# A nanobody against a phage gp6-like head-tail connector protein

An asparagine on one of the target's helices stood at the center of this binding site. The starting nanobody reached it with hydrogen bonds from CDR1, CDR2 and the framework, and covered nearby hydrophobic and charged residues with its loops. The target was a phage gp6-like head-tail connector protein from Bacillota.

Target sequence: MLTIEEVKQYLHLDSDAEDDYLRILILLAGEMCENYTRLAMPDELPESYKQAMLVCIGYFFEQRDGTKNGVPSIFYTLLRPYRKAAF

Starting nanobody: EVQLQASGGGLVQAGGSLRLSCAASGSNFVVQTMAWYRQSPGKERELVAKSKGAEITYADSVKGRFTISNDAAKNTVDLQMNSLKPEDTAVYYCNAIAVLLGGRPLSRGDVWGQGTQVTVSS

The predicted pose of the binder on its target:
């Protein structure tokens, strides 16, 4: 699973002030991944999956009053190999 | 604000098929759950199908005949309705649970689309 310490390293944060918010963003990013792949999150995350979550969290963290719709397209590219087809 | 646009309703003979589509649009949001409900005149709105991640739920009356499918990249959810029966006649409503970004705490809300009429003739 993605840890809060990994997220803080990615965001270059060195305090606990945002921890509660980051935990919410980790959960939200997980839901985004499961909605796109249509599969439950694996117990052991591949590195590209973990990077997709970090990209997603970074985007949400910086978009407090965001005017854009949707995450960066690299999110989908990183997750596409794990996606179940739907018809 | 998040808005839902539904399409695909109409008139079809019993045994036929229809596909409903619903798209979410707006600014700075994430969709957690998308669902289809239906309501016949004089009756309460009932769940038809719900999609949340890998978890899919169907009403017993539609299992095996209806298929819900999401496309999270497009924020859409479709409902493929096969082997339609006159009892499926109703107004069908798209529903989403969305999280609005940009607040602490984050804001979560129920969003409903306008209904689309499905009529199945015998």
């Amino acid at each position: 699973m993605l840890t809060i310490e990994e997220v803080k390293q990615y965001l270059h944060l060195d305090s606990d002030a945002e921890d509660d918010y980051l935990r919410i963003l980790i959960l939200l990013a997980g839901e985004m991944c499961e909605n796109y792949t249509r599969l439950a999150m694996p117990d052991e995350l591949p590195e590209s999956y973990k990077q997709a979550m970090l990209v997603c969290i970074g985007y949400f963290f910086e978009q407090r009053d965001g005017t854009k719709n949707g995450v960066p397209s690299i999110f989908y590219t990183l997750l596409r190999p794990y996606r179940k087809a739907a018809f | 604000e998040v808005q839902l646009q539904a399409s695909g309703g109409g008139l079809v003979q019993a045994g036929g098929s229809l596909r409903l589509s619903c798209a979410a649009s707006g600014s700075n949001f994430v969709v957690q759950t998308m669902a289809w409900y239906r309501q016949s005149p004089g009756k309460e709105r009932e769940l038809v199908a719900k999609s949340k991640g890998a978890e899919i739920t169907y009403a017993d009356s539609v299992k095996g005949r209806f298929t819900i499918s999401n496309d999270a990249a497009k924020n859409t959810v479709d409902l493929q309705m096969n082997s339609l029966k006159p009892e499926d006649t109703a107004v069908y409503y798209c529903n989403a649970i969305a999280v609005l970004l940009g607040g602490r705490p984050l804001s979560r809300g129920d969003v409903w689309g306008q209904g689309t009429q499905v009529t199945v003739s015998s």

All structures and verdicts on binding came from computation, and none was measured. Residues are numbered sequentially along each chain, without an antibody numbering scheme. Every replacement was made in the nanobody, and each design was compared with the parent sequence, meaning the best one up to that point.

## The loops over the helical face

The first design combined V30W in CDR1 with V99M in CDR3, and the result was a large predicted loss. In the parent sequence, V30 had rested against the target's M32 and F60, and V99 against the target's L28. The variant could not be placed on the target with confidence. Both new side chains were hydrophobic but larger, so crowding was a plausible cause, although neither could be blamed individually.

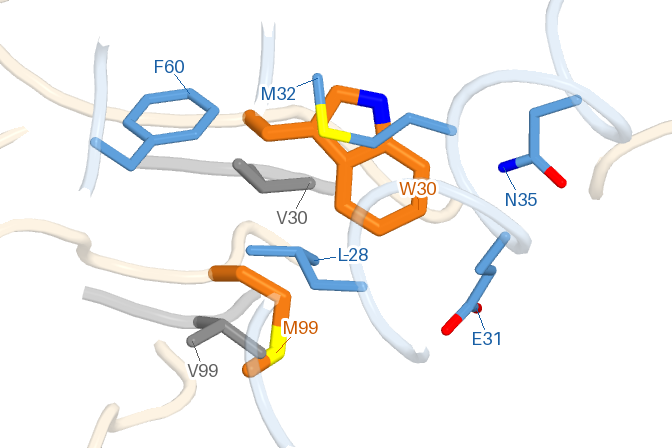
V30W and V99M near the target's L28, M32 and F60, with old side chains in gray, new ones in orange and target residues in blue. The close-ups each come from a single predicted structure, whose polar contacts are dashed; the text goes by what most predictions agree on, which may be fewer bonds.

With R104P in CDR3, predicted binding was weaker. The arginine had formed a salt bridge with the target's E18 and lain against its Y21, while also sitting near the like charge of its R64. Proline kept only the contact with Y21. The salt bridge was apparently worth more than any relief from that repulsion.

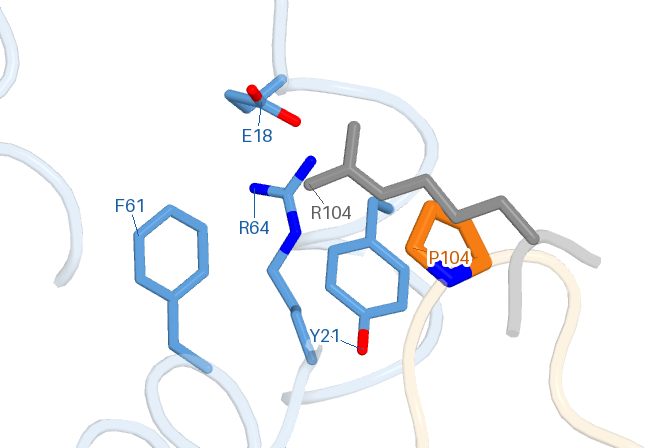
R104P with the target's E18, Y21, F61 and R64.

Pairing F29R in CDR1 with L101A in CDR3 put the design far behind in the prediction. F29 had only grazed the target's N69, whereas L101 had packed against the target's F60. No reliable pose emerged. Alanine may have been too short to reach F60, or a charge may have been unwelcome in place of the phenylalanine, and this design could not separate the two.

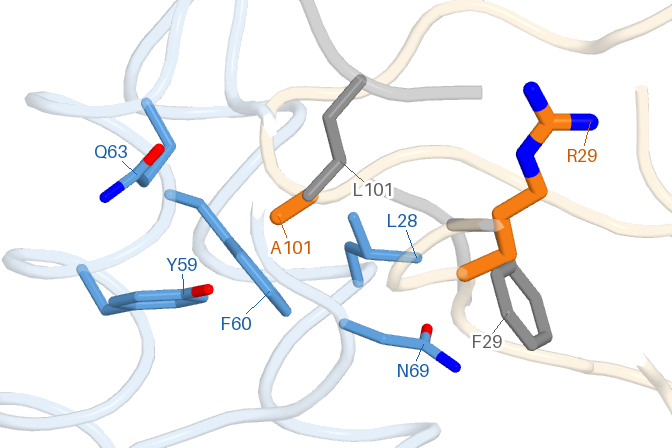
F29R and L101A, laid onto the parent's pose, with the target's L28, F60 and N69.

S27E and V31Q, both in CDR1, together brought a large predicted loss. S27 had brushed the target loop at T67, K68 and N69, and V31 had hydrogen-bonded through its backbone to the target's N35, the central asparagine. The variant's position on the target was uncertain. Glutamine could in principle have made the same backbone bond, so the old contacts did not explain the loss.

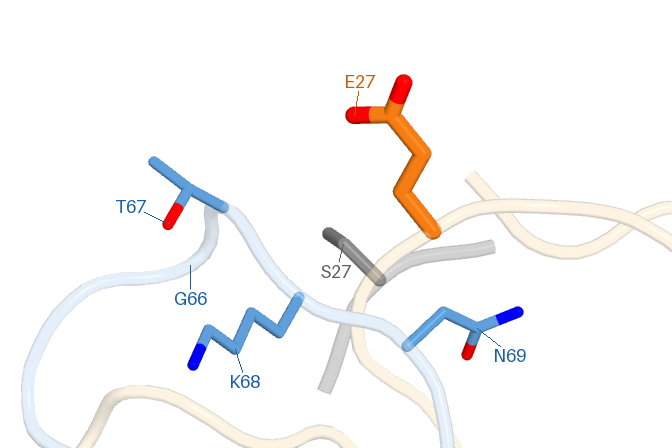
S27E beside the target's G66, T67, K68 and N69.

The next design carried S27T and Q32Y, and its predicted binding was much weaker. The nanobody's Q32 had made a hydrogen bond to the target's E31 and a backbone bond to its N35, while S27 had been peripheral. This variant had no dependable pose either. A rigid aromatic ring might have fitted poorly in that polar spot, but the threonine could also have contributed.

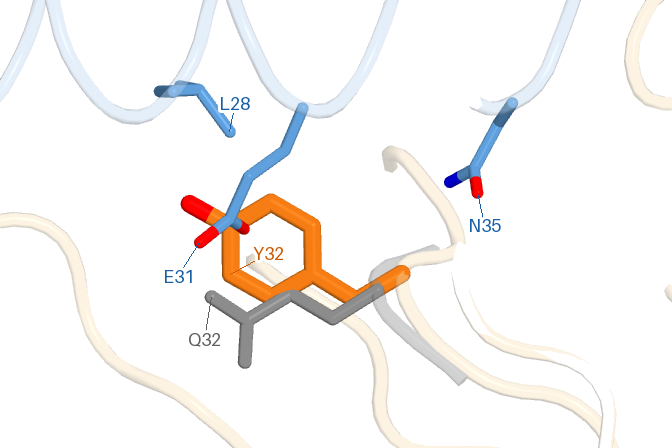
Q32Y with the target's L28, E31 and N35.

## The aromatic patch and the base of the CDR1 loop

R104H came out behind in the prediction. Histidine still lay against the target's Y21 but made no salt bridge with its E18. Elsewhere, the nanobody's N28 gained a hydrogen bond to the backbone of the target's G66, which evidently did not compensate. Shorter than arginine and mostly uncharged at neutral pH, histidine seemed a poor partner for the glutamate.

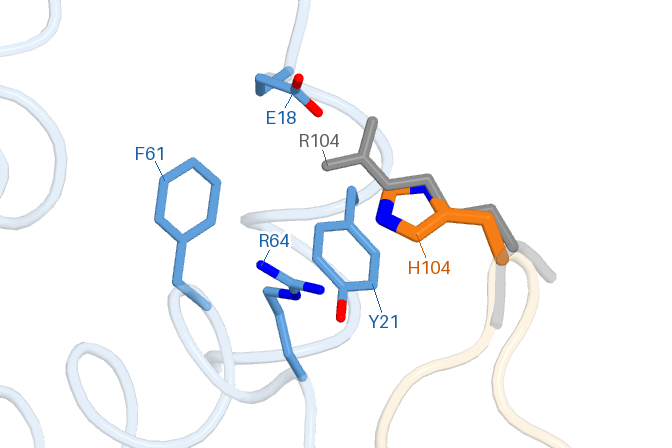
R104H with the target's E18, Y21, F61 and R64.

For V30L combined with L101F, the outcome was a predicted loss. The nanobody's L30 kept the contact with the target's M32 but exchanged the target's F60 for its L28. The nanobody's F101 stayed on F60 and also reached that same leucine. Two enlarged side chains converging on one spot may have fitted less well than the originals, though their separate effects were unknown.

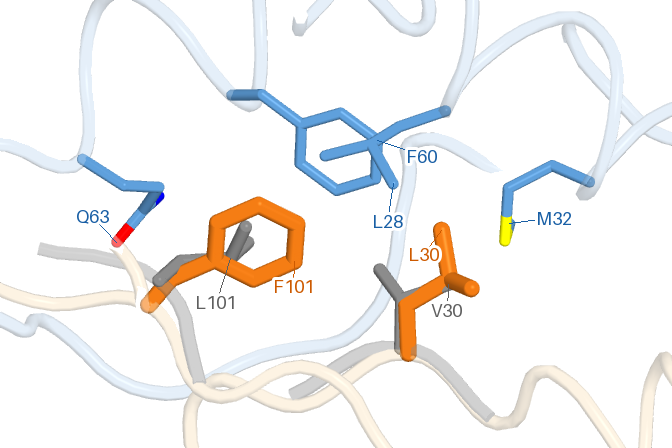
V30L and L101F with the target's L28, M32 and F60.

F29L on its own left predicted binding far weaker. The phenylalanine had made only glancing contact with the target's N69, yet the leucine variant lacked a trustworthy pose. Direct contacts could not account for this. The ring may have supported CDR1 from within the nanobody, a role that would also fit the earlier design containing F29R.

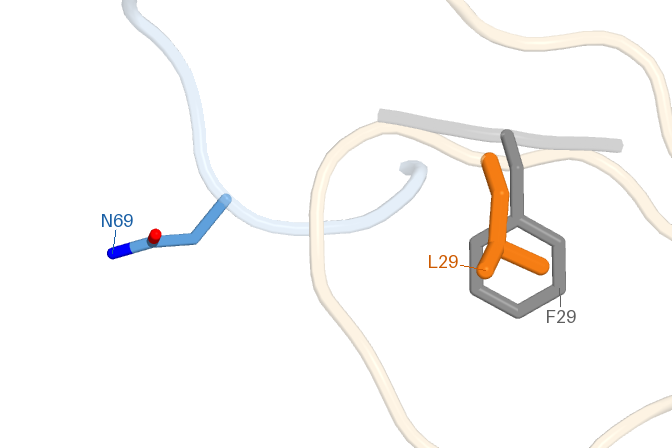
F29L near the target's N69.

A large predicted loss followed R104F. Phenylalanine had no charge to replace the arginine's salt bridge with the target's E18, and the model did not settle on a convincing complex. The missing charge fitted all the replacements so far at this position, but it did not explain why this one cost more than proline or histidine.

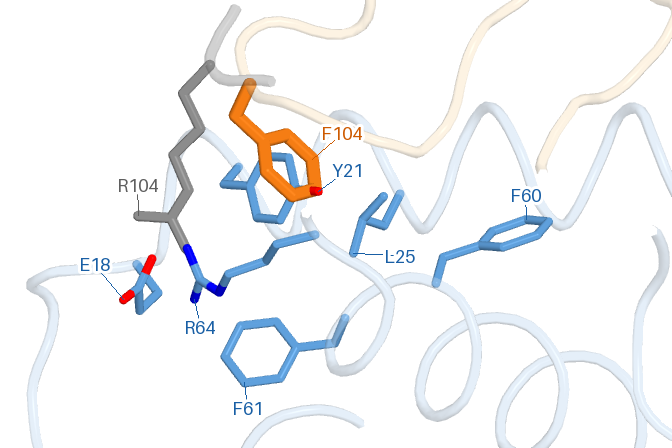
R104F, laid onto the parent's pose, with the target's E18, Y21, F61 and R64.

## Around the central asparagine and the neighboring target loop

Q32S came out ahead in the prediction. Serine kept both the hydrogen bond to the target's E31 and the backbone bond to its N35. With the contacts unchanged, the reason could only be guessed: a short side chain has less freedom to lose on binding and takes up less room against a helix. This design became the parent sequence.

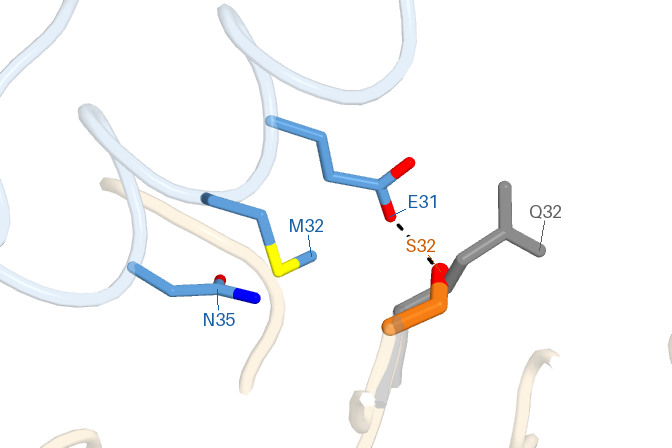
Q32S with the target's E31, M32 and N35.

S27W gave a predicted gain. The serine had made no consistent contact in this parent sequence, and the tryptophan merely skimmed the target's N69. Nearby, however, the nanobody's F29 gained a backbone-to-backbone hydrogen bond with the target's G70, and V30 came to rest on that glycine, while L101 lost a contact with the target's Y59. The tryptophan may have helped indirectly by seating CDR1 against the target loop. It was carried forward along with Q32S.

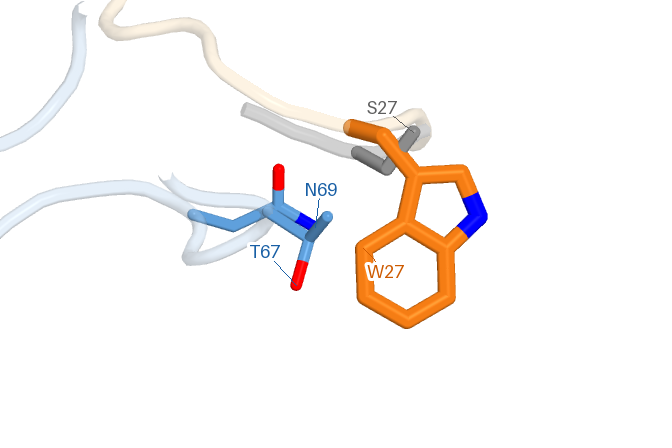
S27W beside the target's T67 and N69.

In CDR2, G53K fell far behind in the prediction. Lysine preserved the glycine's backbone bond to the target's N35 and added packing against the target's E31 and E34, without a salt bridge to either. Meanwhile, the nanobody's G26 lost a backbone bond to the target's N69, and F29 and V30 lost their hold on the target's G70. Making room for a side chain here probably shifted the nanobody enough to pull CDR1 off that loop.

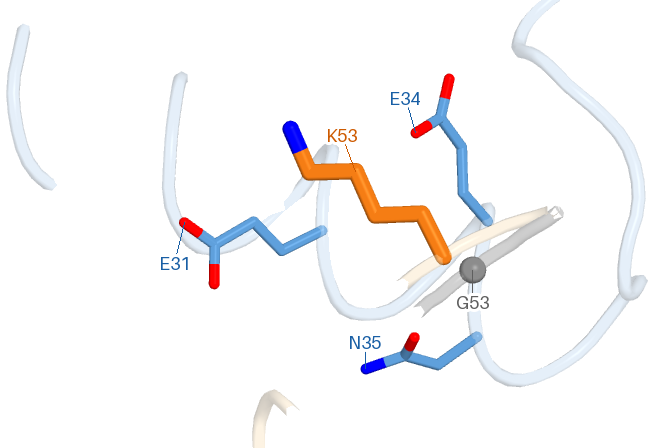
G53K with the target's E31, E34 and N35.

R108K in CDR3 weakened predicted binding. In the parent sequence, R108 had formed a salt bridge with the target's E31, but lysine found no stable partner. The backbone bond between the nanobody's F29 and the target's G70 disappeared too. Charge alone seemed insufficient, perhaps because arginine reaches farther and its flat guanidinium group can engage both oxygens of a carboxylate.

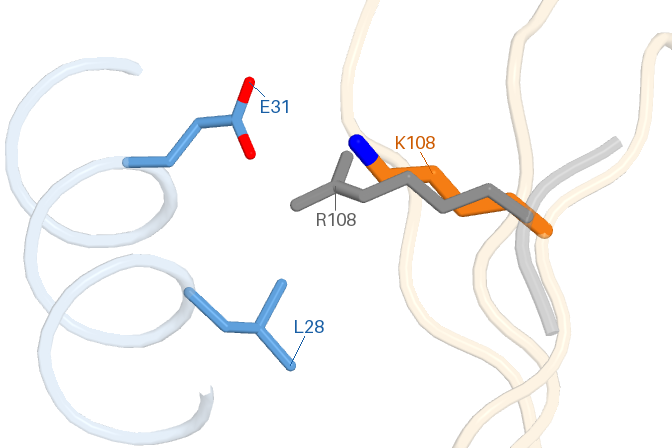
R108K with the target's L28 and E31.

The design with S32I showed a predicted loss. Isoleucine kept the backbone bond to the target's N35 and packed against the target's L28 and E31, but it could not make serine's hydrogen bond to the glutamate. The nanobody's N28 and F29 also lost backbone bonds to the target's N69 and G70, respectively. Taken with glutamine, serine and the paired tyrosine, this suggested that position 32 suited a compact hydrogen-bond donor.

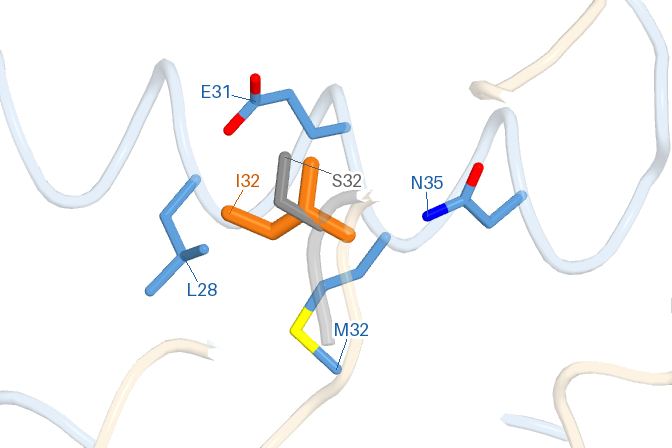
S32I with the target's L28, E31, M32 and N35.

## The flanks of CDR1 and the CDR3 tip

When V31L and T33S were made together, predicted binding was stronger. The nanobody's L31 retained the valine's backbone bond to the target's N35, and neither threonine nor serine at position 33 made lasting contact with the target. The contacts therefore offered no explanation, and neither replacement could take the credit alone. Both joined the parent sequence.

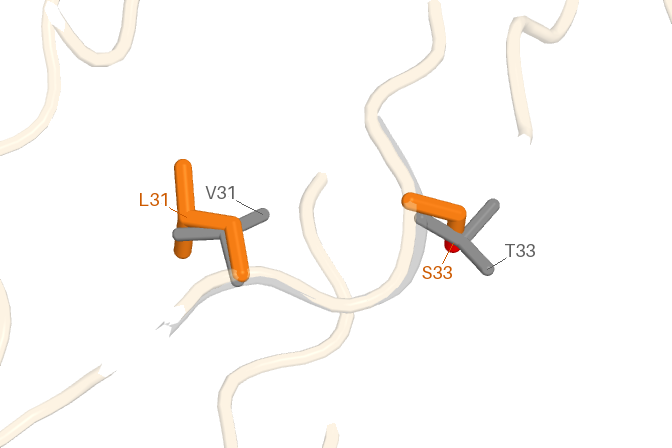
V31L and T33S, with no target residue close enough to be drawn.

G26E produced a large predicted loss. Neither the glycine in this parent sequence nor the glutamate touched the target consistently, but the interface rearranged. The nanobody's V30 left the target's L28 and G70, and framework residue N70 lost its hydrogen bond to the backbone of the target's N35. In CDR3, G103, R104 and L106 gained contacts with the target's Y21, F61 and L25, respectively. Glycine may have allowed a backbone shape that CDR1 needed, and the new contacts apparently could not offset its loss.

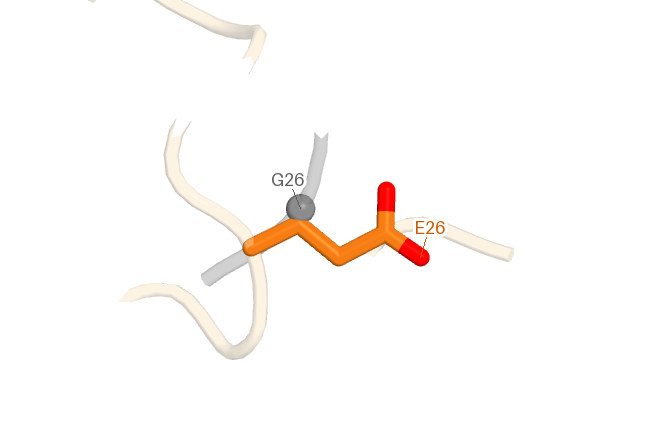
G26E, with no target residue close enough to be drawn.

R104Y finished behind the parent sequence in the prediction. Here the arginine had made its salt bridge to the target's E18, packed on its Y21 and hydrogen-bonded to the backbone of its F61. Tyrosine packed against the target's Y21 and I24 but made neither polar interaction. The nanobody's L106 also reached I24, while V30 slipped off the target's G70. Once more, packing seemed unable to stand in for the charged group.

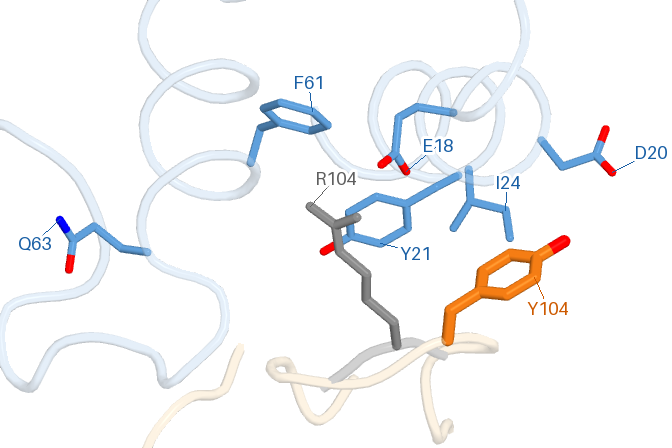
R104Y with the target's E18, Y21, I24 and F61.

## The whole interface

The best design overall carried S27W, V31L, Q32S and T33S, all in CDR1. It came out far ahead of the starting nanobody in the prediction, with a confidently modelled interface in which W27 lay against the target's G66.

Final nanobody: EVQLQASGGGLVQAGGSLRLSCAASGWNFVLSSMAWYRQSPGKERELVAKSKGAEITYADSVKGRFTISNDAAKNTVDLQMNSLKPEDTAVYYCNAIAVLLGGRPLSRGDVWGQGTQVTVSS

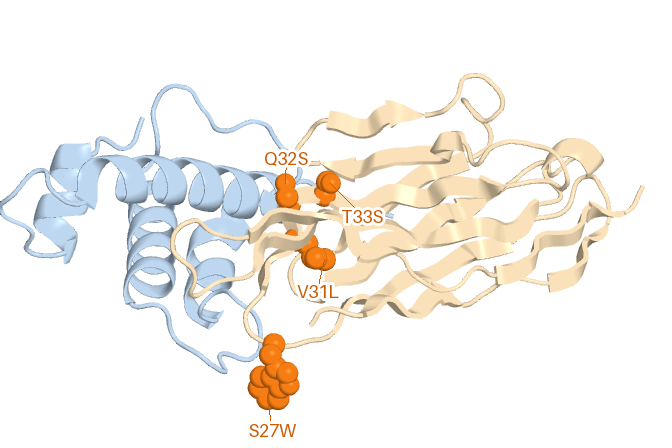
The final complex, with the target in pale blue, the nanobody in pale orange and the side chains that differ from the start as orange spheres.

The predictions favored a binder that surrounded the target's N35 with hydrogen bonds, from the backbone at nanobody positions 31, 32 and 53 and from framework N70. They favored serine at 32 and arginine at 108 for the target's E31, and arginine at 104 for its E18 and Y21. The nanobody's mid-sized aliphatic V30, V99 and L101 covered the target's L28, M32 and F60. Tryptophan at 27 was preferred to serine, possibly because it helped CDR1 meet the target loop from G66 to G70.

Other contacts were present at both start and finish but never tested by replacement. The nanobody's D71 paired with the target's R83, and its A54, A72, A73 and L106 packed against a surface that included the target's L39, Y36, Y76 and Y21.

The predictions argued against replacing either arginine, filling in the nanobody's G26 or G53, giving up its F29, or placing a hydrophobic side chain at 32. They also disfavored enlarging its aliphatic residues over the hydrophobic patch, although that was tried only in pairs. Extra packing repeatedly failed to improve predicted binding when it came at the cost of a salt bridge or of CDR1's hold on the target loop.